Interviewer: A valine on an exposed strand, flanked by arginines, stands out in this site on a DUF559 domain-containing protein from Microcella.

The target sequence is MPPRAPRNRLVADPVDAIATLRSCAPRELYLASLESVLHRSPGLRQDLVAGGHRIVPGLVDGTCESGTETLFRLRMHGRLPSLRPQVRIPGVGSVDFLIAERLVVEIDGESFHDTESTFENDRRRDAELSRRGFRVLRFSYRQVMEHWSIVEAAVLAALQRGDHR

The starting minibinder is MKYKLIVTIQKLKVPDIGDDFNVFSVEVQIINEDNGKIVVSLAVADKVKKGDKKKLKEKVNKKIEKGLLIFEEVLK

Backbone model:
């Protein structure tokens, strides 16, 4: 067994880190980081509020699991008929987003997460979603982070097709 | 029992992608013709350099294959 982890790893206080981002970082990065802390550490909610951070139901409320999901919600805010993150669907678990009645949006992890087991799980989930009448629109991590215009165009095209109803 | 495969390839207008690329979505639907129910519905977007016919075929076929793999799960 290797020796214990190196001592040079730093653990930053999340409340202090968020305060720094508020003053120094672009708004989206600040809001995504705030969302992440609210999601991962709900016990810090009161400290964040006391520090002057604004929790906004439906936009910054700790519901999104990842930075890519948070960016998707922030960038689509006010542009969709409805957008619900982390919707539980029987037989499937939680989907990343549900737009209106039937359009499920799933954002995959980075490309190295596309292992054999990840592919099998995605296929089972997509089959159950389809069986239940949902339409699935799937994006990669890189598309959301680096090619937003493609993501935006695809969502709008799906709405034009009526996939959400 | 009969199933119908519908593949819709839609060119997407993406102003900031530049003139060198086509952006498209591939929607794969499989419908049970006996009852009209959709049993597979998957849409995936991608881009391809204009004139690169080999890459276009490869990317479209890969997305269709994803829909067919979902269909295999449906048939279990």
């Amino acid at each position: 067994m290797p020796p214990r982890a190196p001592r040079n790893r730093l653990v930053a206080d999340p409340v202090d880190a968020i305060a720094t981002l508020r003053s120094c970082a672009p708004r989206e990065l600040y809001l995504a980081s705030l969302e992440s802390v609210l999601h991962r550490s709900p016990g810090l909610r009161q400290d964040l509020v006391a520090g002057g951070h604004r929790i906004v139901p439906g936009l910054v409320d700790g519901t999104c699991e990842s930075g890519t999901e948070t960016l998707f919600r922030l960038r689509m805010h006010g542009r969709l008929p409805s957008l619900r993150p982390q919707v539980r669907i029987p037989g499937v678990g939680s989907v990343d987003f549900l737009i209106a009645e039937r359009l499920v949006v799933e954002i995959d992890g980075e490309s190295f997460h596309d292992t054999e087991s990840t592919f099998e799980n995605d296929r089972r989930r997509d089959a159950e979603l389809s069986r239940r009448g949902f339409r699935v629109l799937r994006f990669s991590y890189r598309q959301v982070m680096e090619h937003w215009s493609i993501v935006e165009a695809a969502v709008l095209a799906a709405l034009q097709r009526g996939d959400h109803r | 029992m009969k199933y119908k495969l519908i593949v819709t390839i839609q060119k997407l207008k993406v102003p900031d992608i530049g003139d060198d690329f086509n952006v498209f979505s591939v929607e794969v639907q499989i419908i049970n013709e006996d009852n009209g129910k959709i049993v597979v519905s998957l849409a995936v977007a991608d881009k391809v350099k204009k004139g690169d016919k080999k890459k276009l075929k490869e990317k479209v076929n890969k997305k269709i294959e994803k829909g067919l793999l979902i269909f295999e799960e449906v048939l279990k």

How does the binder meet that valine?

Designer: Its third strand pairs with the backbone of target Val136 and Arg138, while its helix and loops lie against neighbouring target helices. Every structure and binding effect here is a computed prediction, not a measurement.

Interviewer: Binder Val44 grazes target Arg138, and binder Leu69 rests against Arg123. Suppose Val44Ile and Leu69Ser are present. Is the mutant a poorer binder?

Designer: No, a better one is predicted, and it becomes the reference. Ile44 still only grazes Arg138, while Ser69 adds a backbone hydrogen bond with Arg123. That may help, but neither replacement is tested alone.

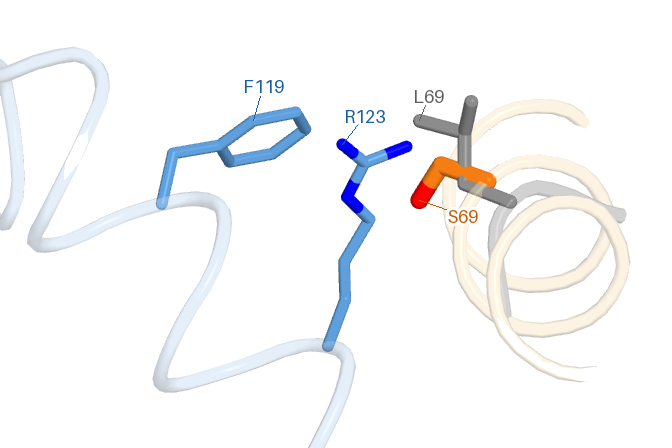
Leu69Ser near target Phe119 and Arg123, with the old side chain gray, the new orange and target residues blue. In every panel, a dashed line is a polar contact in that particular model; some don't hold up in repeat predictions, and the text doesn't count them.

Interviewer: Binder Lys47 leans on target Ile150. After Lys47Phe, does the binder attach better?

Designer: No, less well in the prediction. The ring keeps Ile150 and reaches His147, so the contacts alone don't explain the decline.

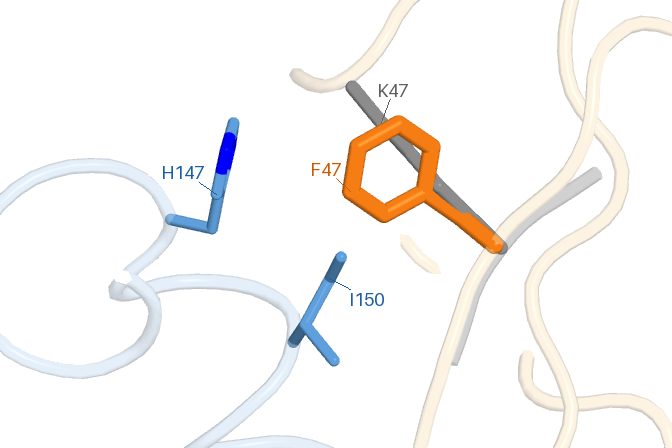
Lys47Phe with target His147 and Ile150.

Interviewer: Lys63, in the binder's helix, has no lasting target contact. Is binding preserved, improved or reduced following Lys63Leu?

Designer: Greatly improved, as modelled, making this the reference. Leu63 has no lasting contact either. Elsewhere, binder Ser25 hydrogen-bonds to Arg161, Glu73 gains a backbone hydrogen bond with Arg131, and Val74 meets Ala127. Binder Ser41 loses its bond to Ser130, and target Glu120 loses both a salt bridge with Lys76 and an unfavorable closeness to Glu73. Leucine may act indirectly, by settling the helix.

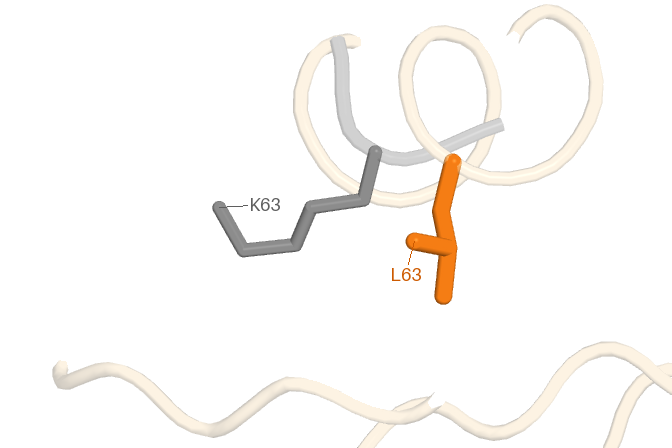
Lys63Leu, with no target residue close enough to draw.

Interviewer: Binder Ser41 lies against Arg135 and pairs with Val136, while binder Asp46 brushes Gln143 and Ile150. What do Ser41Pro and Asp46Leu do to affinity?

Designer: They reduce predicted affinity sharply. Pro41 keeps serine's contacts and adds Ser130, while Leu46 loses touch. Proline could strain the strand, but either replacement might be responsible.

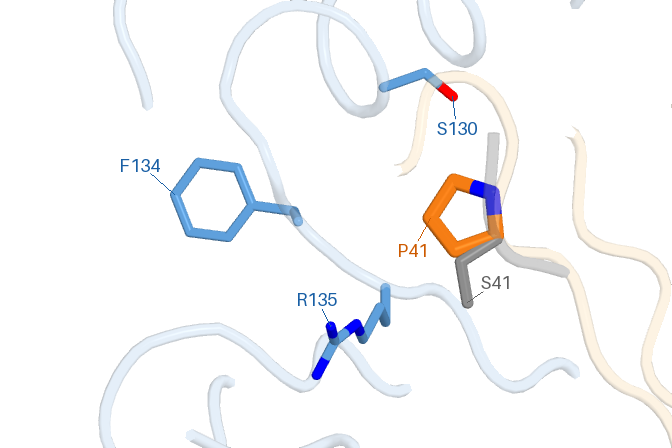
Ser41Pro with target Ser130, Phe134 and Arg135.

Interviewer: Binder Ala43 pairs with the Val136 and Arg138 backbone, and Ser69 now just skims Arg123. Would Ala43Tyr with Ser69Asp make a poorer binder?

Designer: Yes, a far poorer one is predicted, with no reliable placement on the target. Tyrosine may be too large for the strand junction, though the aspartate could contribute.

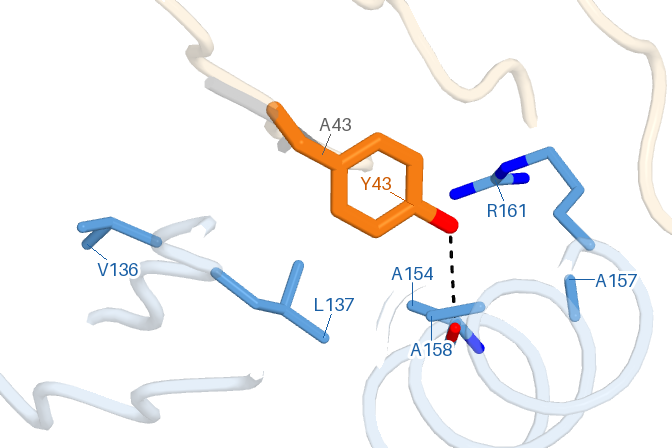
Ala43Tyr with target Val136, Leu137, Ala154, Ala157, Ala158 and Arg161.

Interviewer: Leu12, in a binder loop, covers target Ala153 and Ala154. Does Leu12Ile attach better?

Designer: No, it is modelled to attach less well. Both alanines stay covered and binder Val14 reaches Ile150, but binder Asp16 loses its hydrogen bond to Ser149. Branching nearer the backbone perhaps shifts the loop.

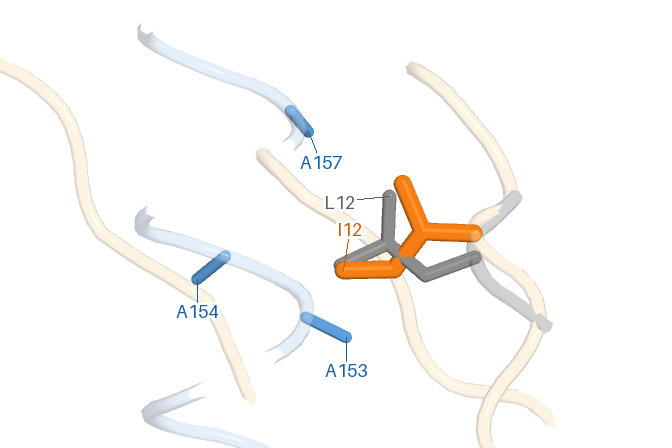
Leu12Ile with target Ala153, Ala154 and Ala157.

Interviewer: At that same leucine, is binding preserved, improved or reduced following Leu12Arg?

Designer: Greatly reduced in the prediction, and the binder's position becomes uncertain. A long, charged side chain probably suits this small nonpolar patch badly.

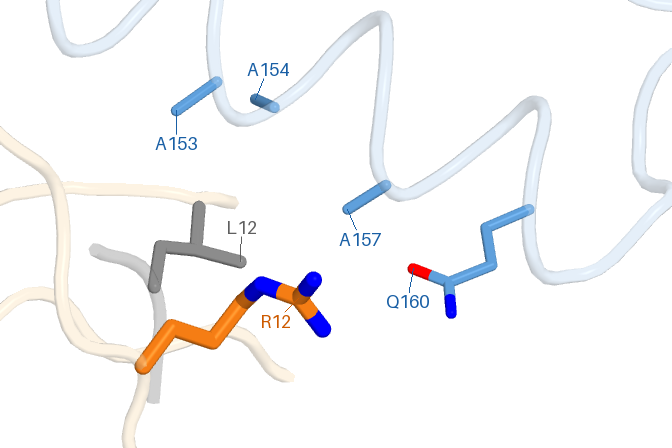
Leu12Arg laid onto the earlier design's pose, near target Ala153, Ala154, Ala157 and Gln160.

Interviewer: Binder Lys66 forms a salt bridge with Asp126, close to the likewise positive Arg138. What does Lys66Trp do to affinity?

Designer: Computed affinity falls steeply. Tryptophan touches Phe119, Asp122 and Arg123 and hydrogen-bonds to Asp126, but the salt bridge goes. So do the Asp16 bond to Ser149 and binder Glu27's packing against Arg161. Added surface apparently cannot replace the charge pair.

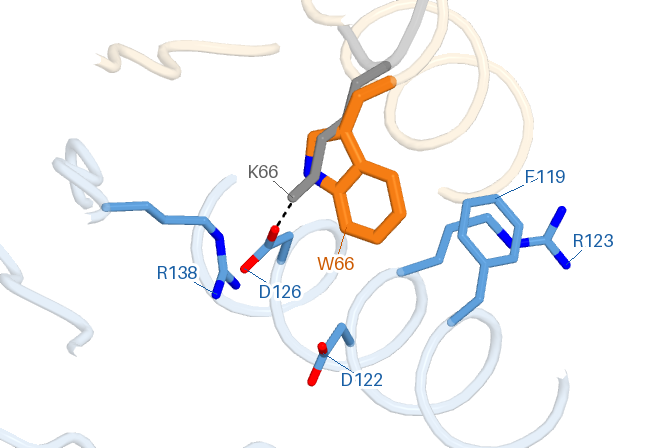
Lys66Trp with target Phe119, Asp122, Arg123, Asp126 and Arg138.

Interviewer: Back at Ser41, beside target Arg135 and Val136, suppose Ser41Asp is present. Is the binder poorer?

Designer: Yes, much poorer by prediction. Aspartate keeps the pairing and gains a salt bridge with Arg135, yet Asp16 again loses Ser149 and Glu27 its packing against Arg161. Aspartate, like proline, generally fits strands poorly, which may unsettle the wider interface.

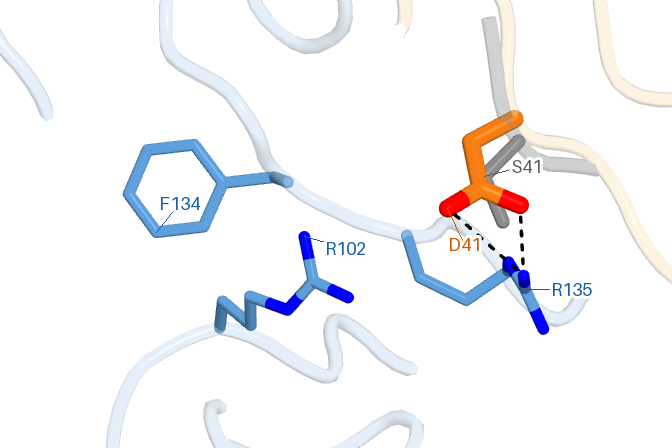
Ser41Asp with target Arg102, Phe134 and Arg135.

Interviewer: Binder Leu42 now only brushes Val136. After Leu42Gln, does the binder attach better?

Designer: Yes, the model has it attaching better, and this mutant becomes the reference. Glutamine lightly touches Asp126, Val136 and Arg138. A polar group plausibly suits those charged neighbours, although no firm new bond appears.

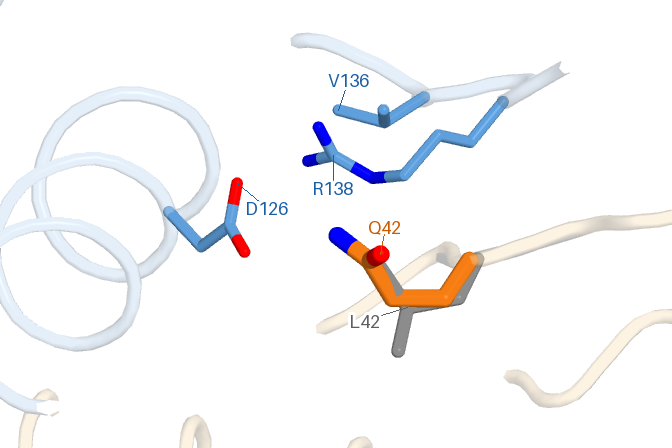
Leu42Gln with target Asp126, Val136 and Arg138.

Interviewer: Ile31, on the binder's second strand, makes no consistent target contact. Does Ile31Val preserve, improve or reduce binding?

Designer: Predicted binding is preserved, and the reference stays. Valine also sits clear of the target and probably serves the strand similarly.

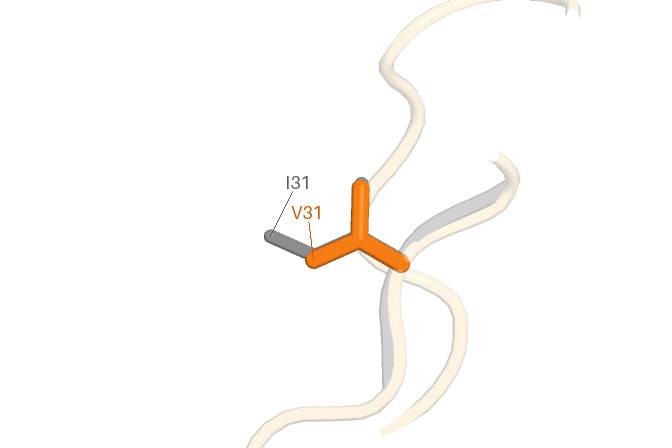
Ile31Val, with no target residue near enough to draw.

Interviewer: Binder Gln10 skims Ala157, Gln160 and Arg161. Glu27 lies against Arg161 and forms a salt bridge with it, near the negative Asp163. What do Gln10Glu and Glu27Leu do to affinity?

Designer: They leave computed affinity about where it is. Glu10 takes over the salt bridge, while Leu27 keeps the packing. Binder Lys66 meets Arg138, and Ser69 loses a hydrogen bond to Arg123. Gains and losses may cancel.

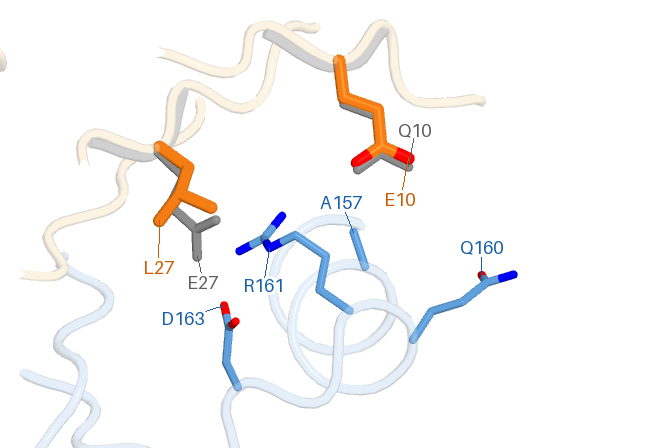
Glu27Leu and Gln10Glu with target Ala157, Gln160, Arg161 and Asp163.

Interviewer: Suppose Gln10Glu comes instead with Lys47Pro, replacing the lysine against Ile150. Is that binder poorer?

Designer: No, it is predicted to be about as good, so the reference stands. Glu10 bridges to Arg161, Pro47 keeps Ile150, and binder Asp46 hydrogen-bonds to Gln143. Lysine's charge seems dispensable here, at least alongside Glu10.

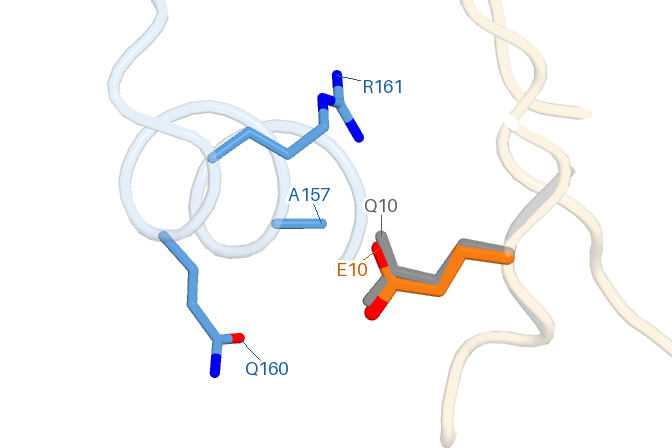
Gln10Glu with target Ala157, Gln160 and Arg161.

Interviewer: Binder Glu73 lies against Arg124 and Ala127, with a backbone hydrogen bond to Arg131. Does Glu73Asp attach better?

Designer: No, about as before in the model. The shorter acid keeps the Arg131 bond and trades packing for a salt bridge with Arg123, apparently an even exchange.

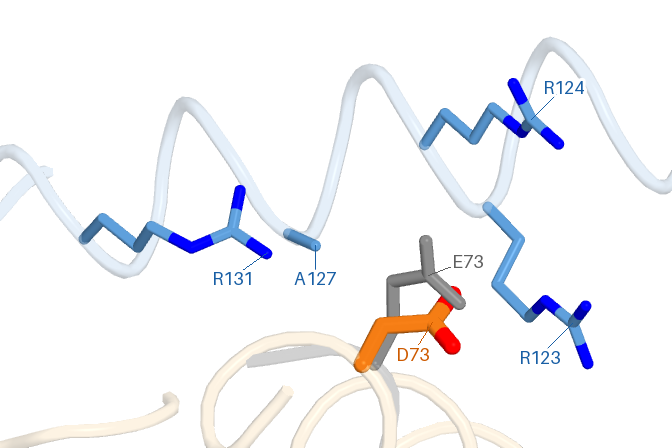
Glu73Asp with target Arg123, Arg124, Ala127 and Arg131.

Interviewer: Binder Lys66 bridges to Asp126, and Val74 rests on Ala127 and Arg131. Is binding preserved, improved or reduced following Lys66Gln and Val74Leu?

Designer: Greatly reduced, by prediction. Gln66 holds no lasting contact. Leu74 keeps valine's partners, but Glu73 loses its Arg131 bond. Losing the salt bridge fits the tryptophan result, though the larger leucine may share the blame.

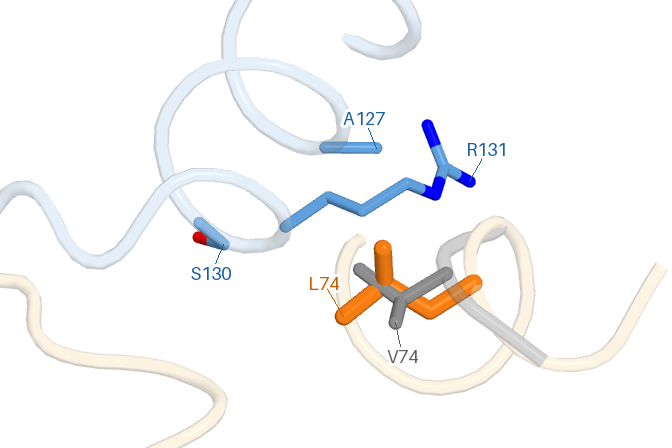
Val74Leu with target Ala127, Ser130 and Arg131.

Interviewer: Which design comes out best overall?

Designer: The one carrying Leu42Gln, Val44Ile, Lys63Leu and Leu69Ser. It is predicted to bind far better than the start, with a confidently modelled interface.

Its sequence is MKYKLIVTIQKLKVPDIGDDFNVFSVEVQIINEDNGKIVVSQAIADKVKKGDKKKLKEKVNKLIEKGLSIFEEVLK

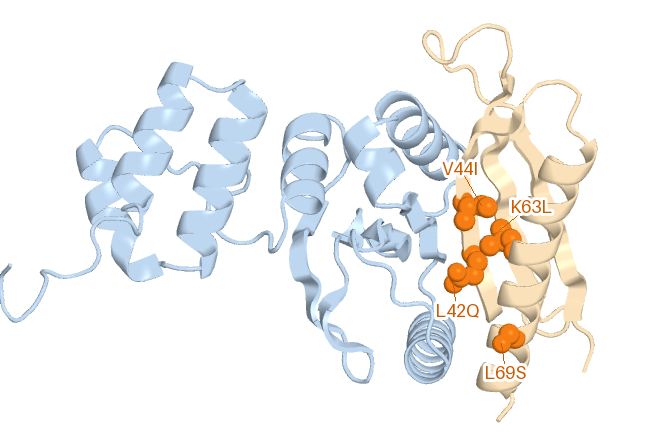
The final complex, with the target pale blue, the binder pale orange and side chains that differ from the start as orange spheres.

Interviewer: What does this target want from a binder?

Designer: The predictions favor a strand paired with target Val136 and Arg138, with serine at binder position 41, polar glutamine at 42 and probably a small residue at 43. On one side, they favor Leu12 over the target's alanines, Asp16 bonded to Ser149, nonpolar cover for Ile150, and an acid at 27 or 10 facing Arg161. On the other, they favor a helix with Lys66 opposite Asp126, Ile70 and Val74 against Ala127, and leucine at 63, away from the target.

They disfavor arginine or isoleucine at 12, aspartate at 41, phenylalanine at 47 and removing the charge at 66. Proline at 41 and tyrosine at 43 are suspect, though each appears only with another replacement. An added salt bridge or larger ring does not by itself improve predicted binding.